The target was an ArnR1-like winged helix-turn-helix domain-containing protein from Bacteriophage sp.

Target sequence: MNTIDRKFQIKLLKEMLKVYPHEYVNYPTSSTPISRELLSNLEDLVSRGFIEIRTHEGDEGRIDAIMTNITEEGRKFLATLSD

Starting antibody Fv, numbered sequentially along each chain: VH: EVQLQQSGPELVKPGASVKISCKTSGYTINKYIMYWVKQSLGKSLEWIGGNFPILGTVTYKQFFKGKATLTVDKSSSTAYMELRSLTSEDSAVYYCARYATAPYLVIDFWGQGTSVTVSS VL: DIVMTQSQKFMSTSVGDRVSVTCKSSQNIENYLAWYQQKPGQSPKALIYSATNRFSGVPDHFTGSGSGTDFTLTISNVQSADLAEYFCQQLDSRPWTFGGGTKLEIK

Here is the predicted structure of the unmutated complex.
């Protein structure tokens, strides 16, 4: 069962919106690797049509960057979230 | 041209396992979520789960957790579904199905189906 | 789970007629609905996405309509090649669920 966190997803979408129309980039570091929770929530956002995604793989096929772009549908979703 | 070519029919005994392959061509397997769908004879379609290879994530409908295992081999552009501990209720046609996300949100290409028959 | 109901399991019609296949969801799914056609002995094929948009290559006598909870696939000027089973699917919330299907028979 995937760990899907709506509050975390909204935070991610807001970060992507800050750099729109440019891609938002997630880099793993030696101290902050890409977590399974992040991946599960990104997959859910893709499946709902709120983001587009691509990755860059380094040596050994490991993800060394995740690039996301919030879609029109994702922006509409955020716009419906008034305080 | 997008094609999803599935492995051939399986006739198996109860308790066995099968592994269905879905070889893709005409697109990059990483870019799309691959769904698997069950269709029992004379019944509707049932979503089993999905694999998103670019992220390495797998999701399952609760009923199929422990029954199905979804994997992808990126080097051969082939998706797999293994079904374990088969019973007569698992007799069905199984499809691999490419999911087109935004702006569509639809399964845009289906494999030809793999018939699994569990004989008592 | 969102339940998708196609109350018409079988429909019989004649070439040239207009038929409507209905689909209801157990909760508001906005326009996140797809329609599929499955001809005898074949795998399903996409017809409609986002409730109303024809997928590439789909003849214009197929029309999707509705939003929220009530959806309709309309087949105008039915052809013999439209002999098939038609399924709706919601894509709003996991698990993704299908309607029970409607088999269209052509006299």
């Amino acid at each position: 069962m995937n760990t899907i966190d709506r509050k975390f997803q909204i935070k991610l979408l807001k970060e992507m919106l800050k750099v729109y129309p440019h891609e938002y980039v997630n880099y793993p570091t030696s101290s902050t690797p890409i977590s399974r929770e992040l991946l599960s929530n990104l997959e859910d956002l893709v499946s709902r049509g709120f983001i587009e995604i691509r990755t860059h793989e380094g040596d050994e096929g490991r993800i060394d960057a995740i690039m996301t772009n919030i879609t029109e549908e994702g922006r509409k979703f955020l716009a419906t979230l008034s305080d | 041209e997008v094609q999803l070519q599935q492995s051939g029919p399986e006739l198996v005994k109860p308790g066995a396992s099968v592994k269905i392959s879905c070889k893709t061509s005409g697109y990059t397997i990483n870019k799309y979520i691959m769904y698997w769908v069950k269709q029992s004879l004379g019944k509707s379609l049932e979503w089993i789960g999905g694999n998103f290879p670019i992220l390495g994530t797998v999701t399952y409908k609760q009923f199929f957790k422990g029954k199905a295992t979804l994997t992808v081999d990126k080097s051969s552009s082939t998706a797999y579904m293994e079904l374990r501990s088969l019973t007569s209720e698992d007799s069905a046609v199984y499809y691999c199905a490419r999911y087109a996300t935004a702006p569509y949100l639809v399964i845009d290409f289906w494999g030809q189906g793999t018939s699994v028959t569990v004989s008592s | 789970d969102i339940v998708m109901t196609q109350s018409q399991k079988f429909m019989s019609t004649s070439v040239g007629d207009r038929v409507s296949v209905t689909c209801k969801s157990s909760q508001n799914i906005e326009n996140y609905l797809a329609w599929y056609q499955q001809k005898p002995g074949q795998s399903p094929k996409a017809l409609i996405y986002s409730a109303t948009n024809r997928f590439s290559g789909v003849p214009d006598h197929f029309t999707g309509s509705g939003s929220g909870t009530d959806f309709t696939l309309t087949i105008s000027n039915v052809q013999s090649a439209d002999l098939a089973e038609y399924f709706c699917q919601q894509l709003d919330s996991r698990p993704w669920t299908f309607g029970g299907g409607t088999k269209l028979e052509i006299k």

All structures and binding effects described here were predicted by computation, not measured.

Trial 1 combined VH Tyr99→Thr and Thr101→Met in CDR-H3, and the predicted effect was strongly negative. Tyr99 had packed against target Ser47 and hydrogen-bonded to its backbone, while Thr101 had touched target Val46. The variant could not be placed reliably. Threonine is probably too short to replace the tyrosine, although the two mutations were not separated.

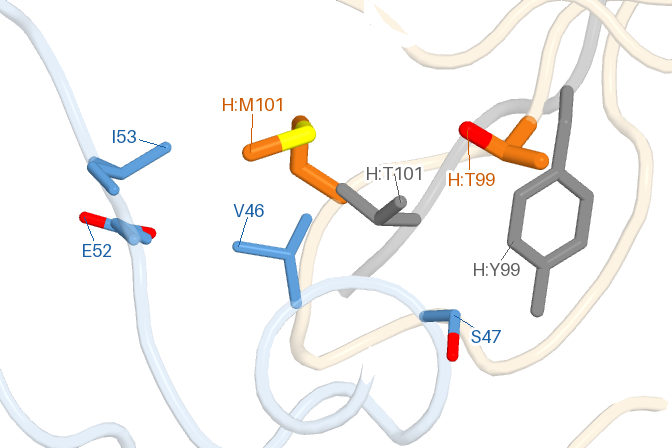
VH Tyr99→Thr and Thr101→Met near target Val46 and Ser47, with old side chains in gray, new ones in orange and target residues in blue. Throughout, dashed lines are the polar contacts of just the one model drawn; the description keeps to bonds found in a majority of the models.

Trial 2, with VH Ile33→Leu, Phe52→Val, Tyr99→Phe and Leu105→Met, was predicted to bind far worse. The original residues had covered target Glu43, Val46, Ser47, Arg48 and Ile53, and no dependable arrangement emerged without them. Losing the Phe52 ring and the Tyr99 hydroxyl may both have contributed.

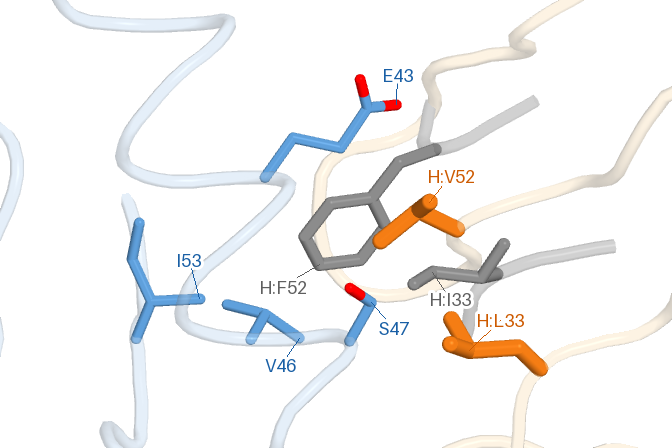
VH Phe52→Val and Ile33→Leu with target Glu43, Val46, Ser47 and Ile53.

In trial 3, VH Leu55→Met alone was predicted to destabilize the complex severely. This CDR-H2 leucine had rested against target Leu39, Leu42, Glu43 and Ile53, a largely nonpolar patch between helix and strand. Methionine left the binding geometry uncertain, suggesting that the patch needs leucine's compact, branched shape as well as its hydrophobicity.

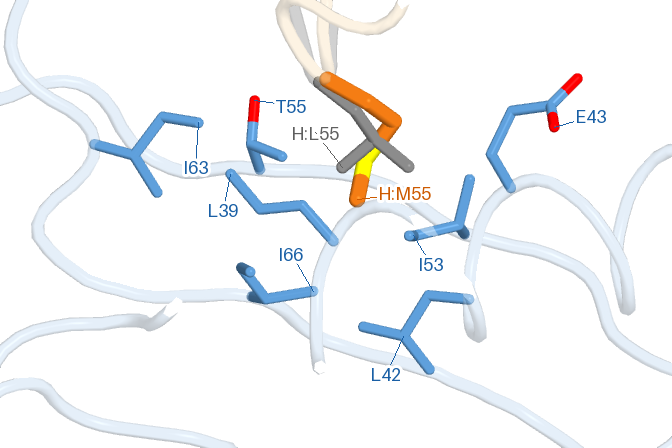
VH Leu55→Met with target Leu39, Leu42, Glu43 and Ile53.

Trial 4 tested VH Ile33→Arg in CDR-H1, which was predicted to be highly deleterious. Isoleucine had packed against target Ser47, whereas arginine yielded no credible complex. Despite the nearby target Glu43 and Asp44, a long, charged side chain probably could not be accommodated.

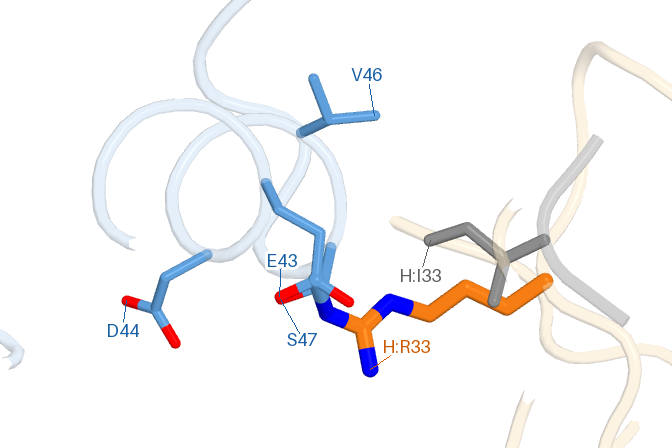
VH Ile33→Arg with target Glu43, Asp44, Val46 and Ser47.

VL Ser93→Asn, in trial 5, was predicted to be neutral. The CDR-L3 serine had only grazed target Arg48, and asparagine formed a hydrogen bond to it. That bond may have done little more than replace one to water. The starting Fv remained the working design.

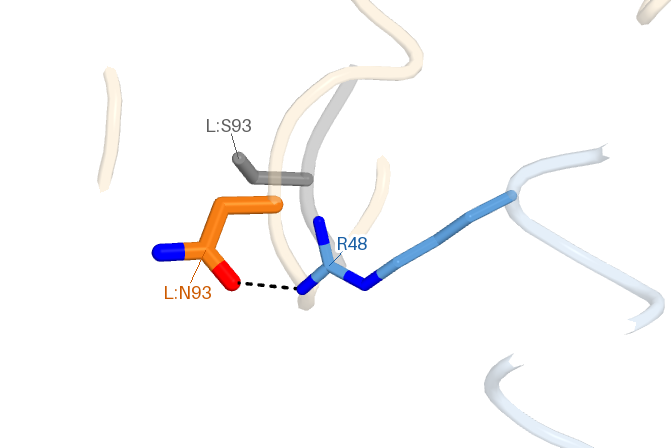
VL Ser93→Asn beside target Arg48.

Trial 6 introduced VH Ile29→Phe, and the predicted effect was positive. Neither side chain made persistent contact with the target, so contacts did not explain the gain. Phenylalanine is common at this position in antibodies and may have supported the CDR-H1 loop from beneath. The mutation entered the working design.

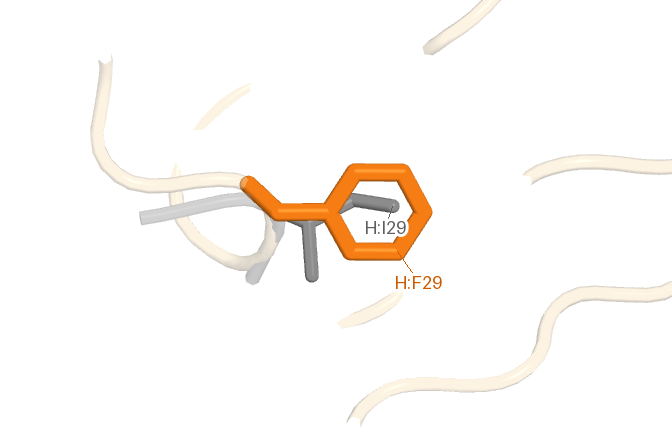
VH Ile29→Phe, with no target residue close enough to be drawn.

Trial 7 paired VH Ile33→Val with VL Asp92→Asn and was predicted to bind worse. Valine only brushed target Glu43 and Ser47, and VH Thr57 lost its packing against Glu43. VL Asn92 kept the backbone hydrogen bond to target Arg48 but lacked a complementary charge. Either looser packing or weaker electrostatic attraction could have been responsible.

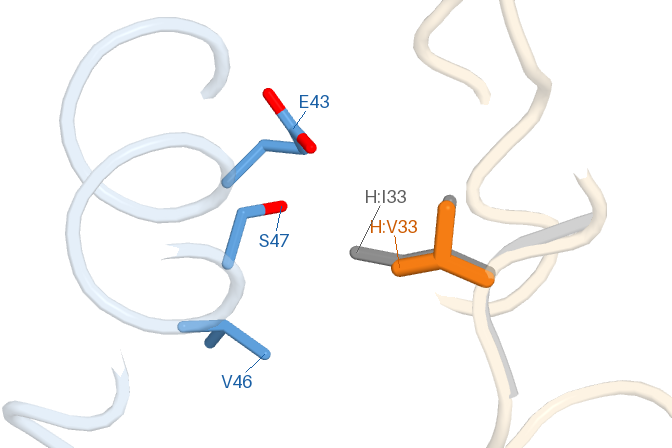
VH Ile33→Val with target Glu43, Val46 and Ser47.

For VH Ile54→Phe with Leu105→Phe, in trial 8, the predicted effect was strongly negative. The two aliphatic residues had lain against target Thr55 and Arg48, respectively. With rings in their place, the model found no convincing fit, possibly because one or both sites were crowded.

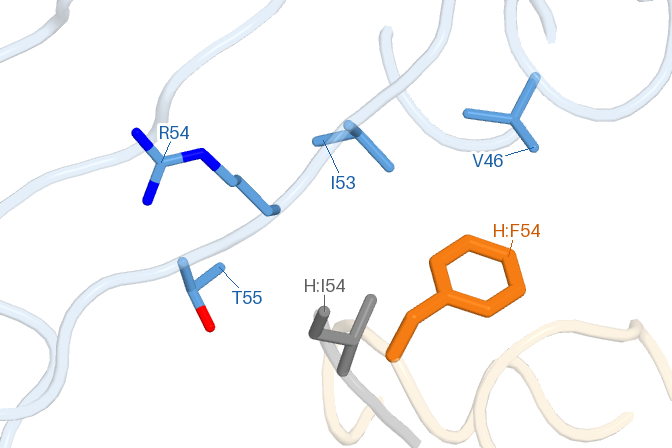
VH Ile54→Phe with target Ile53, Arg54 and Thr55.

Trial 9 combined VH Ile54→Val and Leu105→Lys with VL Tyr32→Phe and Arg94→Met, and was predicted to be highly deleterious. VH Val54 still touched target Thr55, and VH Lys105 added a hydrogen bond to the backbone of target Arg48. However, VL Phe32 could not keep the hydrogen bond to target Glu73, and VL Met94 gave up salt bridges to target Glu43 and Asp44 and a hydrogen bond to Ser47. New hydrogen bonds from VH Thr57, Thr59 and Thr101 apparently did not compensate.

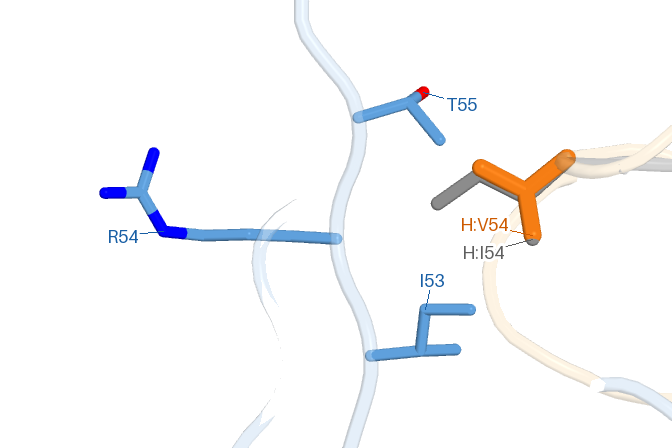
VH Ile54→Val with target Ile53, Arg54 and Thr55.

In trial 10, VH Leu55→Trp, Thr57→His and Leu105→Ser, together with VL Arg94→His, were predicted to destabilize the complex greatly. No trustworthy structure resulted. Two bulkier residues now faced the patch around target Leu39, serine offered little packing for target Arg48, and a short, mostly uncharged histidine replaced the salt-bridging arginine. Any of these could have mattered.

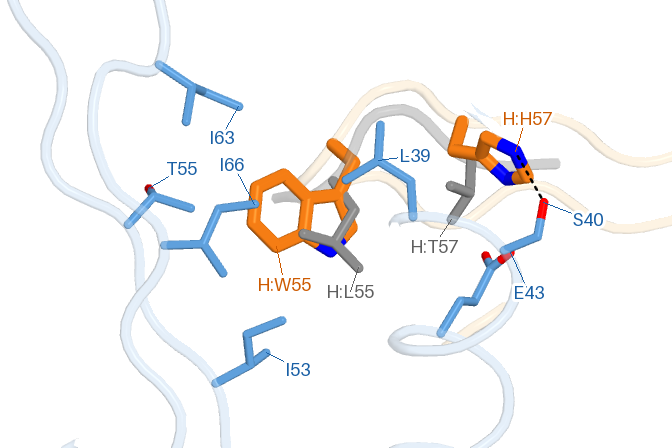
VH Leu55→Trp and Thr57→His with target Leu39, Ser40, Glu43 and Ile53.

Trial 11 comprised VH Phe52→Met, Leu55→Asn and Thr101→Tyr plus VL Ser93→Tyr, and the variant was predicted to bind worse. The Fv shifted to another surface: VH Met52 met target His22 and Glu23, VH Asn55 met Glu23, and VH Tyr101 met Tyr24 and Val25. VL Tyr93 had no lasting partner. The move was consistent with VH Phe52 and Leu55 having anchored the Fv at the original site.

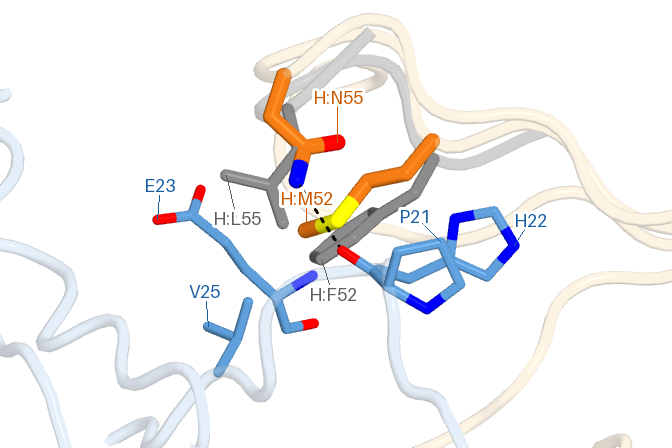
VH Leu55→Asn and Phe52→Met near target His22, Glu23 and Val25, with the old binder laid onto the new pose.

In trial 12, VH Leu105→Val left predicted binding essentially unchanged. The shorter residue only skimmed target Ser47 and Arg48. VH Thr57 exchanged packing for a hydrogen bond to target Glu43, while the contacts of VH Thr101 with target Val46 and VL Tyr32 with target Glu73 disappeared. These interactions thus appeared dispensable or offset, and the mutation was not retained.

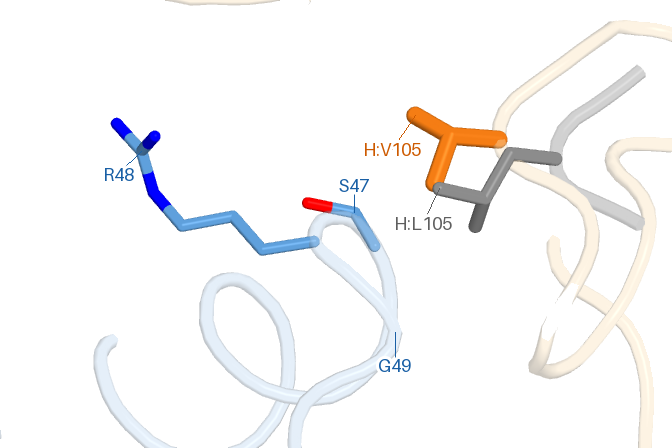
VH Leu105→Val with target Ser47, Arg48 and Gly49.

Trial 13 brought together VH Ile33→Val, Ala102→Val and Leu105→Tyr with VL Arg94→His, and the predicted effect was strongly negative. The placement of the Fv was unresolved. Added bulk where VH Ala102 and Leu105 had met target Gly49 and Arg48 was one plausible cause, and removal of the arginine that bridged target Glu43 and Asp44 was another.

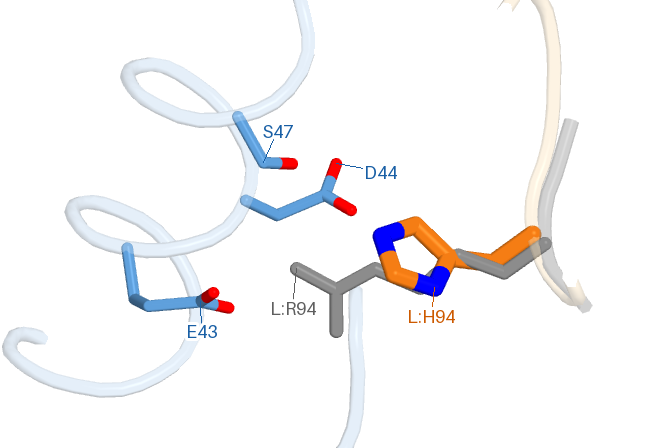
VL Arg94→His near target Glu43, Asp44 and Ser47, with the variant laid onto the earlier design's pose.

Trial 14, VH Ile54→Leu with VL Leu91→Ser, was predicted to be beneficial. VH Leu54 kept the contact with target Thr55 and added Ile53 on the same strand, while VH Ile33 gained packing against target Glu43. VL position 91 had no stable target contact before or after. Leucine's more distal branch may have fitted the strand better, but its contribution was not isolated. Both mutations joined the working design.

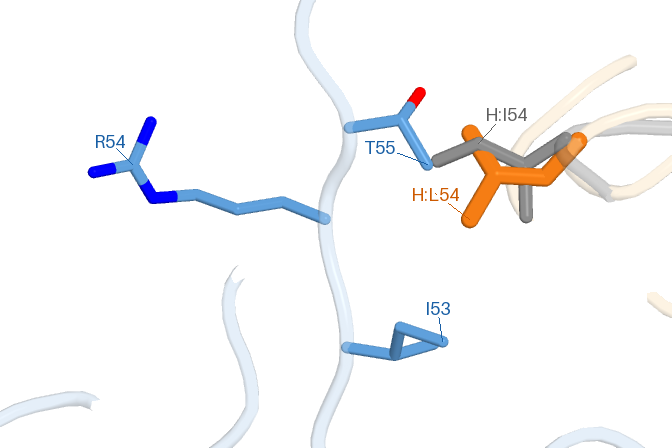
VH Ile54→Leu with target Ile53, Arg54 and Thr55.

In trial 15, VH Tyr35→Asp, Leu55→Phe and Leu105→Ile with VL Arg94→Lys were predicted to bind much worse. No well-defined complex was obtained. Aspartate put a negative charge where tyrosine had lightly touched target Ser47, and phenylalanine changed the shape presented to the target Leu39 patch. Lysine preserved the charge at VL position 94, but may have been less able to span two carboxylates.

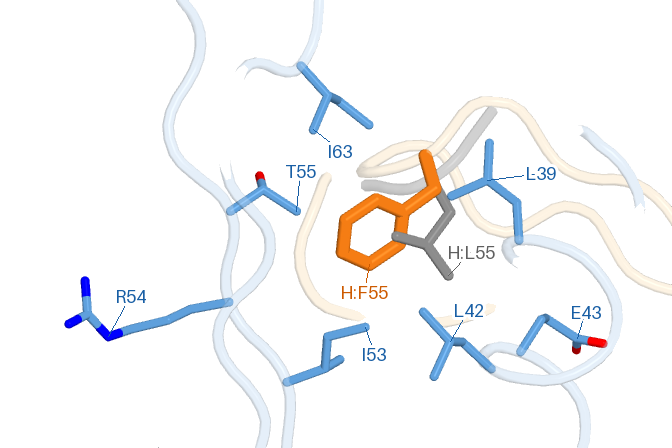
VH Leu55→Phe near target Leu39, Leu42, Glu43 and Ile53, with the variant laid onto the earlier design's pose.

Trial 16 combined VH Ala100→Gly and Leu105→Val with VL Ser93→Asp and Trp96→Phe, and was predicted to stabilize the complex. VH Val105 packed against target Arg48, as did VL Tyr32, which released target Glu73. VH Leu54 gained target Arg54, VH Thr57 traded packing for a hydrogen bond to target Glu43, and VH Thr101 left target Val46. The other three new residues made no sustained target contact, although VL Trp96 had packed against target Ser47. Since valine alone had been neutral in trial 12, the gain may have come from loop adjustment or added negative charge near Arg48. All four mutations were carried into the working design.

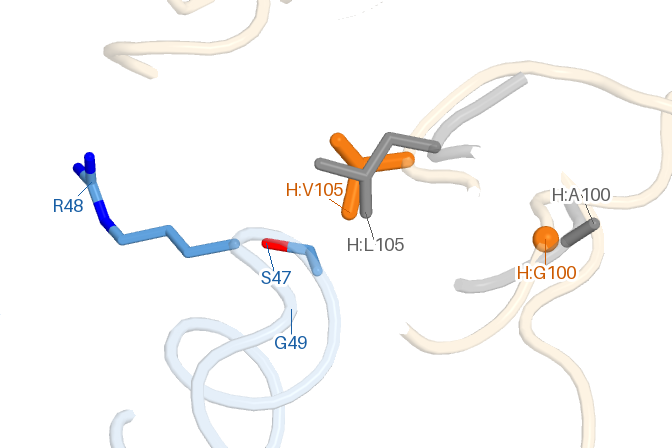
VH Leu105→Val and Ala100→Gly with target Ser47, Arg48 and Gly49.

For trial 17, VH Thr57→Leu with VL Phe55→Ala, Asp92→Leu and Arg94→Leu, the predicted effect was strongly negative. VH Leu57 packed against target Leu39 and Glu43 but could not hydrogen-bond to the latter, and VH Phe52 lost target Ile53. VL Leu92 retained only the backbone hydrogen bond to target Arg48, and VL Leu94 disengaged. VL position 55 stayed clear of the target. Losing the salt bridges to target Glu43, Asp44 and Arg48 was the likeliest explanation.

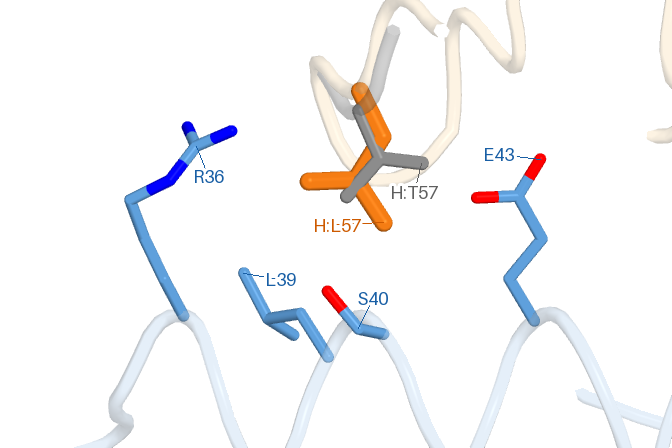
VH Thr57→Leu with target Arg36, Leu39, Ser40 and Glu43.

Trial 18 paired VH Tyr99→Asn with VL Asp92→Tyr and was predicted to be highly deleterious. VH Asn99 scarcely reached target Ser47 and lost the hydrogen bond to its backbone. VL Tyr92 kept its backbone hydrogen bond to target Arg48 but not the salt bridge. VL Tyr32 moved from Arg48 to target Phe50, and VH Ile33 and Ala102 gained target Val46 and Thr71, respectively. This extra packing apparently could not replace the polar interactions.

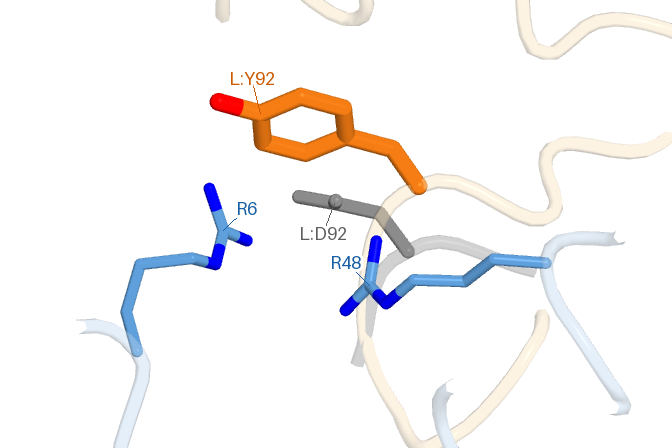
VL Asp92→Tyr with target Arg6 and Arg48.

The best design overall came from trial 16. It carried VH Ile29→Phe, Ile54→Leu, Ala100→Gly and Leu105→Val, with VL Leu91→Ser, Ser93→Asp and Trp96→Phe. Its interface was modelled with confidence, and it was predicted to bind far better than the starting Fv.

Final sequence: VH: EVQLQQSGPELVKPGASVKISCKTSGYTFNKYIMYWVKQSLGKSLEWIGGNFPLLGTVTYKQFFKGKATLTVDKSSSTAYMELRSLTSEDSAVYYCARYGTAPYVVIDFWGQGTSVTVSS VL: DIVMTQSQKFMSTSVGDRVSVTCKSSQNIENYLAWYQQKPGQSPKALIYSATNRFSGVPDHFTGSGSGTDFTLTISNVQSADLAEYFCQQSDDRPFTFGGGTKLEIK

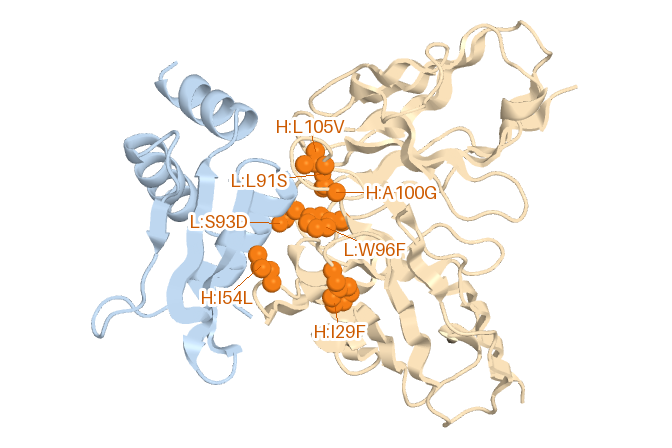
The final complex, with the target in pale blue, the binder in pale orange and side chains that differ from the start as orange spheres.

The predictions favored a binder that covered the target helix from Leu39 to Arg48 and the adjoining strand. The nonpolar surface of target Leu39, Leu42, Val46 and Ile53 was matched by an aromatic ring at VH Phe52 and branched aliphatic chains at VH Leu54 and Leu55. Target Ser47 was served by packing from VH Ile33 and by VH Tyr99, whose hydroxyl could reach its backbone. Target Glu43 and Asp44 called for arginine at VL position 94, aided by a hydrogen bond from VH Thr57 to Glu43. Target Arg48 favored an acid at VL position 92, with packing from VL Tyr32 and leucine or valine at VH position 105. Small VH Ala102 lay against target Gly49, and framework VH Lys74 paired with target Glu57, although that bridge was never tested.

The predictions argued against even a conservative replacement of VH Leu55, and against arginine at VH position 33. Variants that replaced VH Phe52, VH Tyr99, VL Asp92 or VL Arg94, or put a ring at VH position 105, also fared worse, though always with other mutations present. The predicted gains came from keeping the central anchors while adjusting neighboring and supporting residues.